# Designing a minibinder against ribosomal protein uS4

The target is small ribosomal subunit protein uS4 from Thermococcus sibiricus.

Target sequence: MGDPKRQRKRYETPSHPWIKERLDRERVLVQKYALKNKKELWKHETQLKNFRRRARRLLAARGKQAEIERAQLLQRLARLGILPEGAHLDDVLSLTIDDILERRLQTLVFKKGLARTIKQARQLIVHGHIEVNGQIIRSPSYLVLKEEEDGITYGRASPFANSQHPERMVIEEVQKGEAQ

Starting binder sequence: DIEEAILREDVEEEYREYMAAFRIALKDDPELLRRIIRALRELRERALADLTEESVDRFIMDVKELFYRAINR

Backbone model:
Amino acid sequence: MGDPKRQRKRYETPSHPWIKERLDRERVLVQKYALKNKKELWKHETQLKNFRRRARRLLAARGKQAEIERAQLLQRLARLGILPEGAHLDDVLSLTIDDILERRLQTLVFKKGLARTIKQARQLIVHGHIEVNGQIIRSPSYLVLKEEEDGITYGRASPFANSQHPERMVIEEVQKGEAQ
Amino acid sequence: DIEEAILREDVEEEYREYMAAFRIALKDDPELLRRIIRALRELRERALADLTEESVDRFIMDVKELFYRAINR
């Protein structure tokens, strides 16, 4: 039995299974939600880690201040539409990145039928064509409160506010066909 | 304290995960691996020196950016 020697296997297929799985998952999410890049995904993953970190701290914490903070965290997540009313801190630990990505303004603009594709939704937002409760929001990554959902509309100054706009008529035709 | 322990564990978990990933991904380029290990250790030390949510979040983002660059080199 000699000394440890260099591994004979030089890994001619360099993608390690768990590295490949991770990169594939990130690619699917970036494509699914039409994110600009992986960094945009990582920022939301950091938001999720932050929620989970706060939940872990509050599960271990005691006292009236901790009870107030638990309620505030759960109320925040309920307002975001990420958790239901009456959720428990353990539910925060079970959140997925999809739960956050579904609350992006870009995602909701597409799902509400204001855009033909989720990529078009991003373009409408970035170019100032989308208002939330009368305020123009140019950030596709804005997390929409549950109470704000019905306030997502075309901006008053946008050409898309005109129901005769060519792009809007195409969108409406697609939505009518899907409703059938 | 318990908040500090949670923050420290988040840093250490991310560090261990990416250190293992770098060693596998850069096995064939030991000079780059050495530079990356040094950079990763420096990022870890900086985060541990000032354990706040902001410092830990920045560490996590910086480690991911470092890994992304190393894979797409």

Every structure and binding effect described here is computed, and none has been measured.

1. From what the model says, changing binder Asp10 to Arg in helix 1 and Tyr68 to Trp in helix 3 likely has no effect on binding. One change reverses a charge and the other enlarges an aromatic ring, but neither this variant nor the starting design can be placed reliably on the target. The starting design remains the current lead.

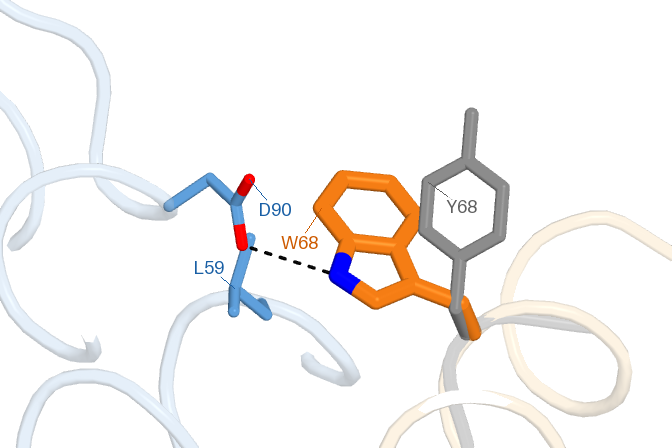
Tyr68 to Trp, with the old side chain in gray, the new one in orange, and target Leu59 and Asp90 in blue. Only one of the repeated predictions is pictured each time, with dashes for its possible hydrogen bonds; the text follows the consensus of the predictions, so the two can differ.

2. Changing Val56 to Gln and Met61 to Glu probably makes no difference to binding. Two hydrophobic side chains in helix 3 become polar, and the binder still has no well-defined position on the target. Neither change is kept.

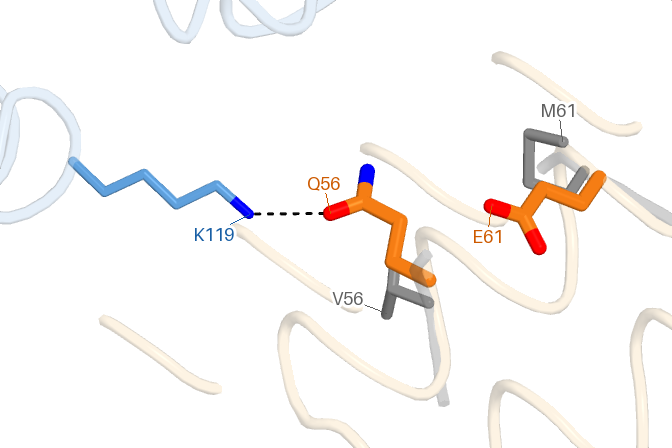
Met61 to Glu and Val56 to Gln, shown with target Lys119.

3. The binder with Ile2 to Val and Ile6 to Val in helix 1, plus Ile60 to Leu in helix 3, is expected to bind as poorly as the current lead. These conservative changes trim or reshape hydrophobic side chains without settling the binding mode, and they are dropped.

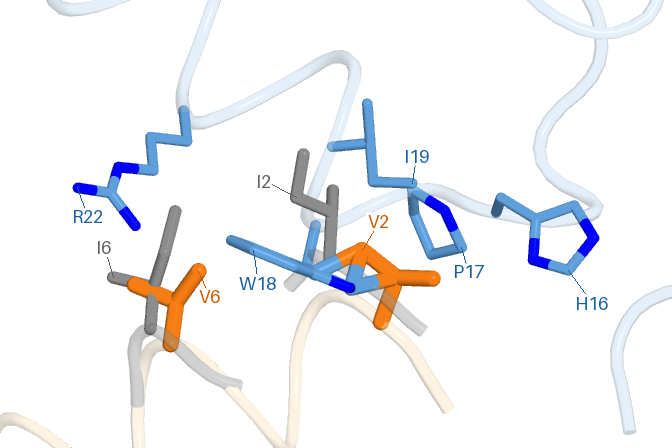
Ile2 to Val and Ile6 to Val, shown with target His16, Pro17, Trp18, Ile19 and Arg22.

4. For Ile6 to Gln, Asp10 to Gln and Ile71 to Met, the affinity prediction is no departure from the current lead. Helix 1 gains neutral amides and helix 3 a more flexible side chain, but the placement remains too uncertain for contacts to be read. The lead stands.

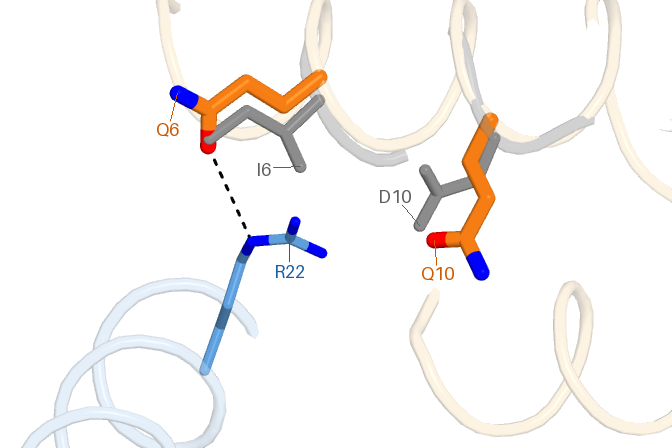
Ile6 to Gln and Asp10 to Gln, shown with target Arg22.

5. Following Ile6 to Val in helix 1 and Lys27 to Ala in the loop after it, predicted affinity turns out unchanged. Shortening these side chains and removing a positive charge still yields no dependable complex, so the starting design is retained.

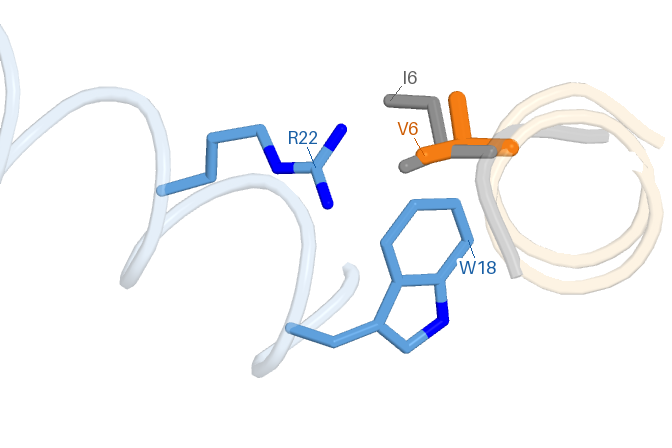
Ile6 to Val, shown with target Trp18 and Arg22.

6. Changing Ile6 to Val and Asp28 to Gly is predicted to strengthen binding to the target. The binder now adopts a definite position, with Val6 resting against target Arg53 and Arg57, whose long side chains offer nonpolar surface as well as charge. Gly28, in the loop, makes no lasting contact. Val6 did not help in variants 3 and 5, which suggests that the glycine matters, alone or with the valine, perhaps by letting the loop turn more easily. This variant becomes the current lead.

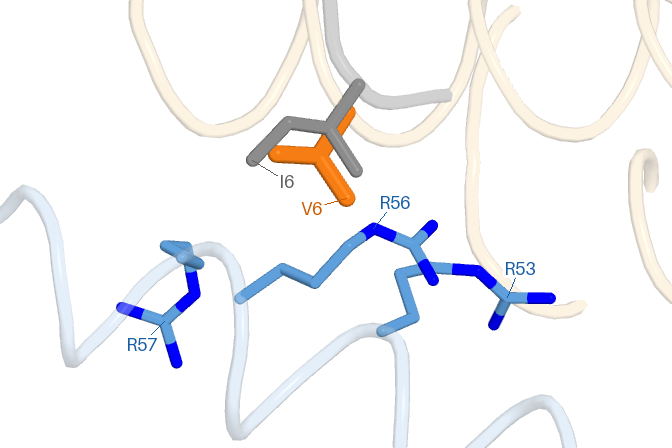
Ile6 to Val, shown with target Arg53, Arg56 and Arg57.

7. According to the model, changing Glu17 to Arg and Asp57 to Gln likely diminishes binding. In the lead, Glu17 of helix 1 lies against target Trp18 and forms a salt bridge with target Arg22. Asp57 of helix 3 touches target Thr46 and pairs with target Arg53. The variant loses its defined placement and is dropped, plausibly because both acids are gone and one gives way to a charge that would repel arginine.

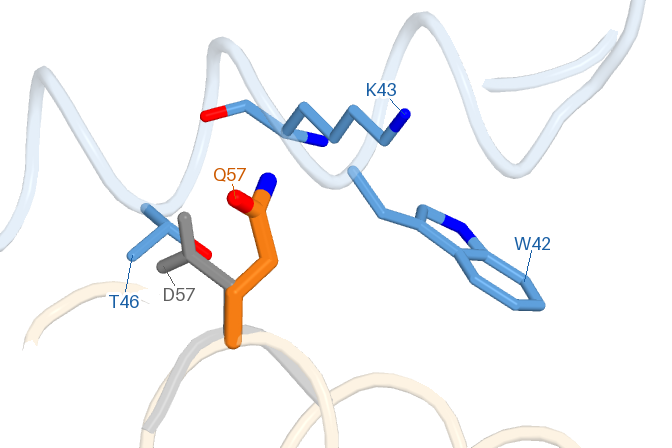
Asp57 to Gln, shown with target Trp42, Lys43 and Thr46.

8. Changing Ile24 to Asn and Glu53 to Leu probably impairs binding. Ile24, late in helix 1, nestles against target His16 and Ile19, while Glu53 in helix 3 forms a salt bridge with target Arg54. The variant cannot be positioned reliably, perhaps because it puts a polar group at a hydrophobic contact and a hydrophobic group at a charged one. The lead is kept.

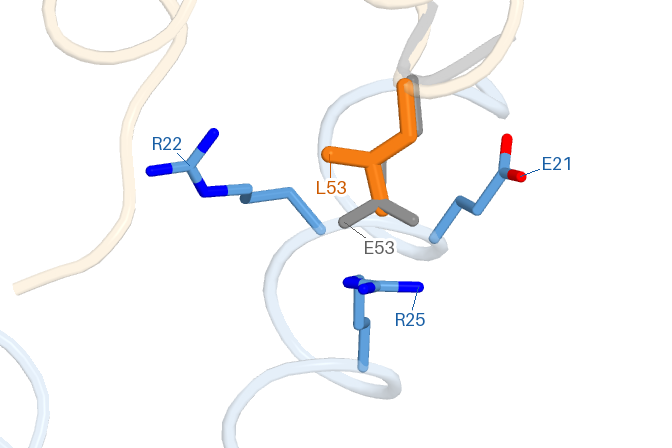
Glu53 to Leu, shown with target Glu21, Arg22 and Arg25.

9. The binder with Ile24 to Asn, Glu65 to Lys and Phe67 to Val is expected to bind less avidly than the current lead. In helix 3 of the lead, Glu65 pairs with target Lys39 and Phe67 grazes target Ile19. A lysine at 65 could turn attraction into repulsion, while the other changes remove hydrophobic surface. No clear binding mode survives, and all three changes are discarded.

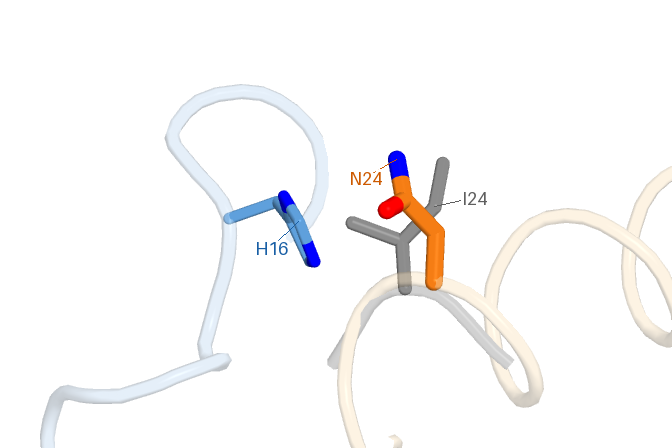
Ile24 to Asn, shown with target His16.

10. For Lys64 to Val, Ile71 to Val and Arg73 to Tyr, the affinity prediction is a decline from the current lead. Lys64 in helix 3 lies against target Trp42 and pairs with target Glu45, though it is also near the positive target Arg22. Ile71 touches target Leu23, and the terminal Arg73 has no regular partner. The shorter valines may be unable to maintain these contacts. The variant has no dependable placement and is set aside.

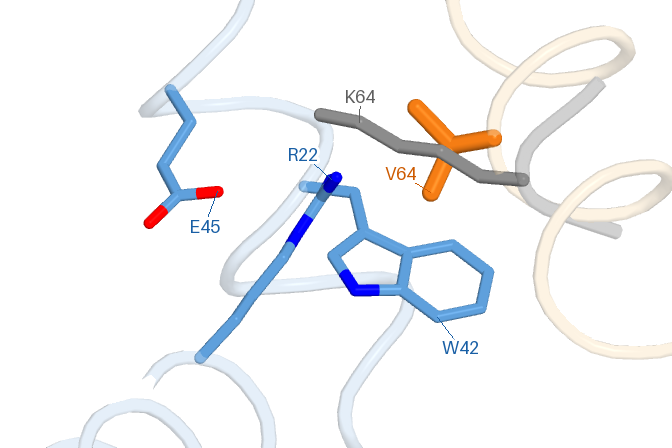
Lys64 to Val, shown with target Arg22, Trp42 and Glu45.

11. Following Glu53 to Asp, Lys64 to Asn and Arg73 to Gln, predicted affinity turns out much higher. Where Glu53 paired only with target Arg54, the shorter Asp53 forms salt bridges with target Arg53, Arg54 and Arg57. Asn64 gives up the bridge to target Glu45 but stays against target Trp42, and it offers target Arg22 a hydrogen bond in place of a like charge. Gln73 has no persistent contact. Elsewhere, binder Asp57 gains a hydrogen bond to target Asn50 and binder Val56 meets target Arg53, while helix 1 loses some packing. Positions 53 and 64 both seem better matched, though their shares cannot be separated. This variant becomes the current lead.

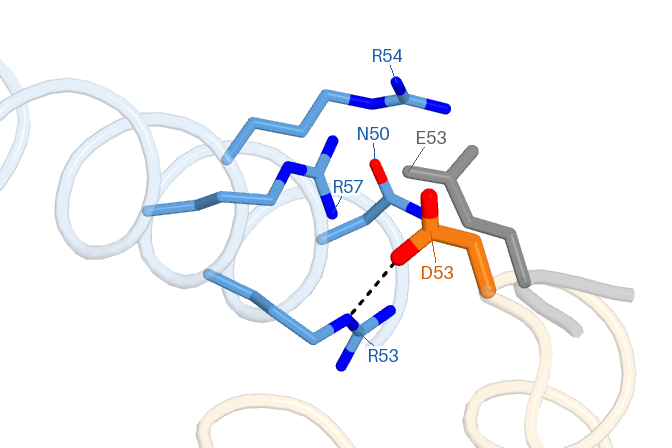
Glu53 to Asp, shown with target Asn50, Arg53, Arg54 and Arg57.

12. Changing Glu14 to Asp, Asp57 to Gln and Met61 to Asp is predicted to weaken binding greatly. In the lead, Glu14 of helix 1 pairs with target Lys49, Asp57 engages target Asn50 and Arg53, and Met61 sits among target Lys39, Trp42 and Lys43. Aspartate might seem suited to those lysines, but it cannot cover a tryptophan ring as methionine can. That loss and the missing charge at 57 may explain why the binder no longer settles in place. The lead stands.

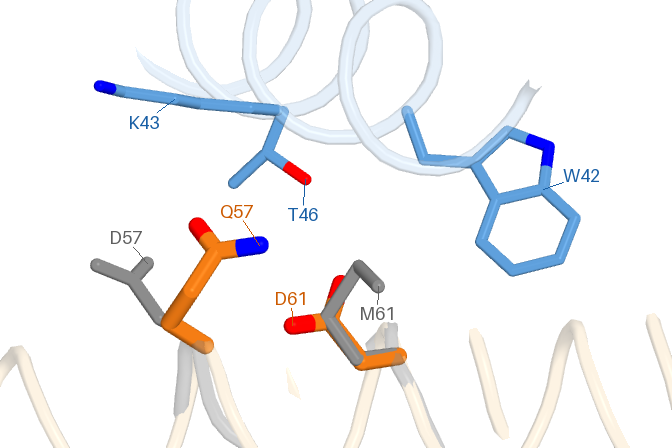
Asp57 to Gln and Met61 to Asp, shown with target Trp42, Lys43 and Thr46.

13. From what the model says, changing Glu14 to Asp, Asn64 to Lys and Gln73 to Arg likely diminishes binding sharply. Asp14 keeps the bridge to target Lys49. Lys64 recovers its pairing with target Glu45 but forfeits the hydrogen bond to target Arg22, and binder Phe67 loses contact with target Trp18 and Arg22. Arg73 gains a backbone hydrogen bond to target Arg6 and touches target Lys9, yet lies near the like charge of target Arg8. Since Asp53 is still present, it appears insufficient to sustain the earlier gain. The variant is dropped.

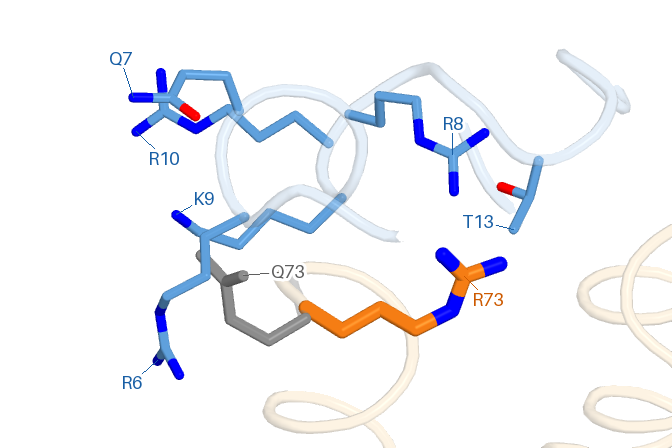
Gln73 to Arg, shown with target Arg6, Gln7, Arg8, Lys9, Arg10 and Thr13.

14. Changing Ala21 to Tyr and Ala25 to Glu, both in helix 1, probably impairs binding. Ala21 touches target Trp18, whereas Tyr21 spreads over target Ser15, His16, Trp18 and Ile19 and hydrogen bonds to their backbone. Ala25 only brushes the target, whereas Glu25 presses against target Ile19. The added contacts do not explain the decline. A charge beside a hydrophobic residue may be costly, as may the packing that binder Val6, Asp10 and Ile24 lose. The lead is retained.

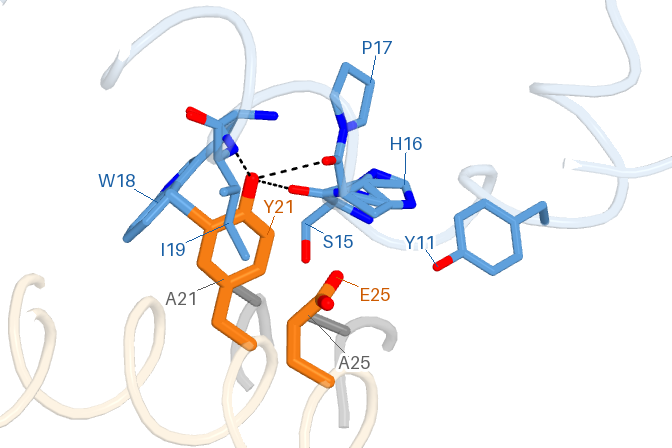
Ala21 to Tyr and Ala25 to Glu, shown with target Tyr11 and Ser15 through Ile19.

15. The binder with Asp10 to Tyr and Ala21 to Ser is expected to bind far less avidly than the current lead. Asp10 forms salt bridges with target Arg53 and Arg56, which a neutral tyrosine cannot reproduce, and serine brings a hydroxyl to the nonpolar contact with target Trp18. The lost charge is a plausible cause, but the variant's placement is too uncertain to confirm it. Neither change is kept.

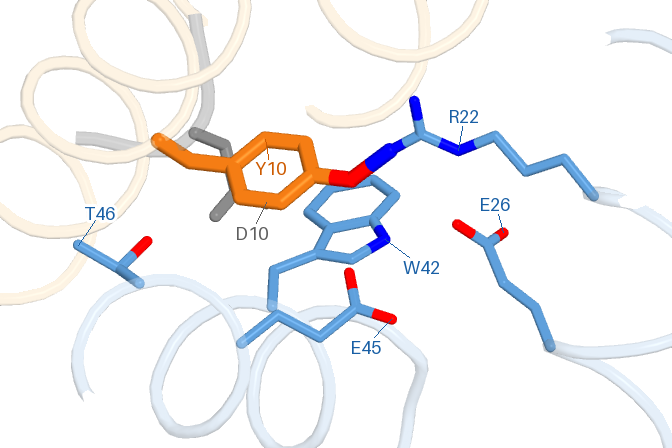
Asp10 to Tyr, shown with target Arg22, Glu26, Trp42, Glu45 and Thr46.

16. For Ala25 to Glu, Asp53 to Glu and Asn64 to Arg, the affinity prediction is a steep decline from the current lead. The binder shifts, and Glu53 only skims target Arg53 and Arg54 where aspartate made salt bridges. Arg64 keeps contact with target Trp42 and pairs with target Glu45, but puts a positive charge beside target Arg22. Glu25 again meets target Ile19. The variant seems to undo both chemical matches of variant 11, and it is discarded.

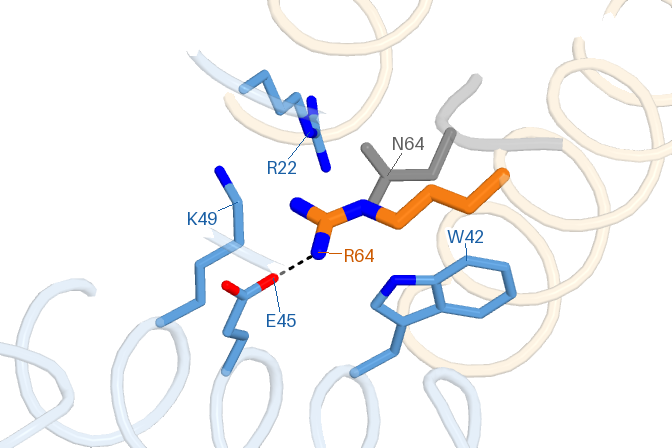
Asn64 to Arg, shown with target Arg22, Trp42, Glu45 and Lys49.

17. Following Leu26 to Tyr and Asn64 to Leu, predicted affinity turns out much lower. Position 26 in helix 1 has no stable contact before or after. Leu64 still lies against target Trp42 but cannot hydrogen bond to target Arg22, which bonds to binder Tyr68 instead, and binder Val6 loses its arginine contacts. This suggests that position 64 needs a polar group as well as neutrality, although an indirect effect of Tyr26 cannot be excluded. The lead stands.

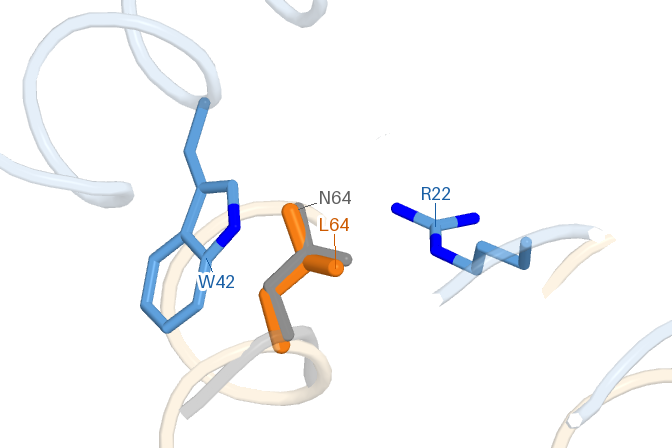
Asn64 to Leu, shown with target Arg22 and Trp42.

18. Changing Ile36 to Thr in helix 2 and Arg58 to Gln in helix 3 is predicted to strengthen binding slightly. Neither position touches the target consistently in either design, so contacts do not explain the gain. Removing a positive charge may help near so basic a surface. This variant becomes the current lead.

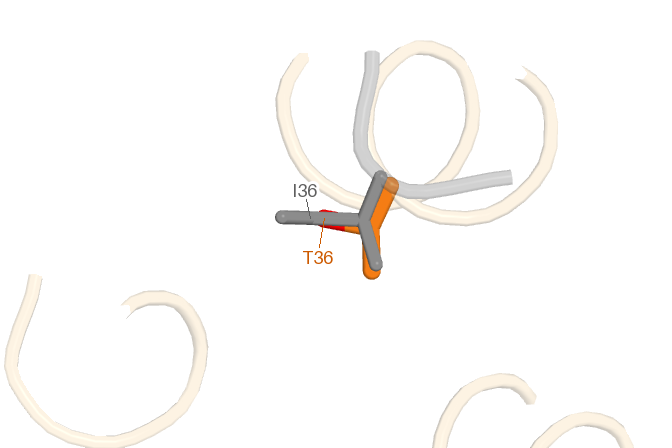
Ile36 to Thr, with no target residue near enough to be drawn.

19. According to the model, changing Ala21 to Met and Ile60 to Gln likely has little or no effect on binding. Met21 keeps alanine's contacts with target Trp18 and Ile19 and adds target His16. Gln60 lies along target Lys49, as isoleucine did. Both positions appear to tolerate some variation, but the changes are not carried forward.

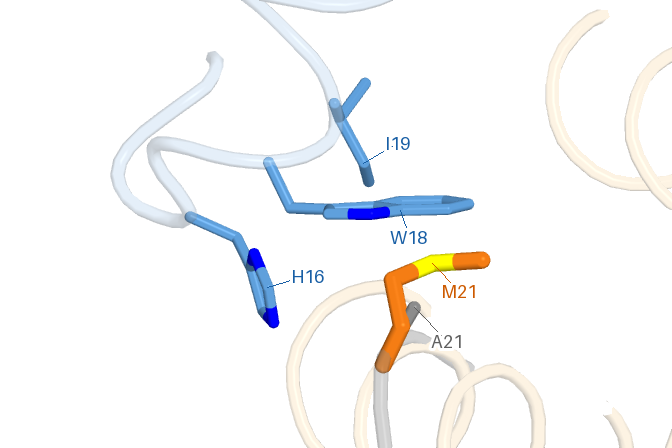
Ala21 to Met, shown with target His16, Trp18 and Ile19.

The best design overall is variant 18, which carries Ile6 to Val, Asp28 to Gly, Ile36 to Thr, Glu53 to Asp, Arg58 to Gln, Lys64 to Asn and Arg73 to Gln. It is predicted to bind far better than the starting design, with moderate confidence in the modelled interface.

Final binder sequence: DIEEAVLREDVEEEYREYMAAFRIALKGDPELLRRTIRALRELRERALADLTDESVDQFIMDVNELFYRAINQ

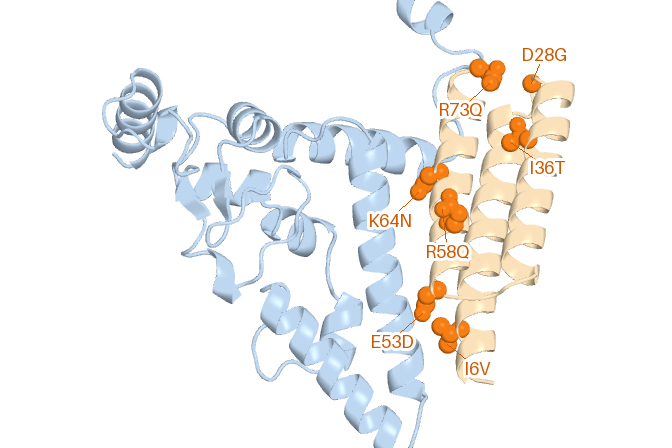
The whole final complex, with the target in pale blue, the binder in pale orange, and side chains that differ from the start as orange spheres.

The predictions favor a binder whose helices 1 and 3 present acids to the target's basic residues. Binder Glu9, Asp10, Asp53 and Asp57 face the cluster of target Arg53, Arg56 and Arg57, with binder Val6 packed alongside, and aspartate appears to fit position 53 better than glutamate. Binder Glu14 and Glu65 pair with target Lys49 and Lys39, respectively.

They also favor nonpolar cover for the target's hydrophobic residues. Binder Met61 and Tyr68 meet target Trp42, binder Ala21 and Phe67 meet target Trp18 and Ile19, and binder Ile24 and Ile71 touch target His16 and Leu23, respectively. Target Arg22 takes hydrogen bonds from binder Tyr18 and Asn64, and a small neutral amide is the favored choice at 64. Away from the interface, Gly28 seems worth keeping.

The predictions disfavor removing the interface acids, making positions 24 or 61 polar, placing glutamate at 25, and putting a positive or purely hydrophobic side chain at 64. Each of these preferences is inferred from changes made in combination. Across the variants, matching charge and polarity appears to matter more than simply adding contacts.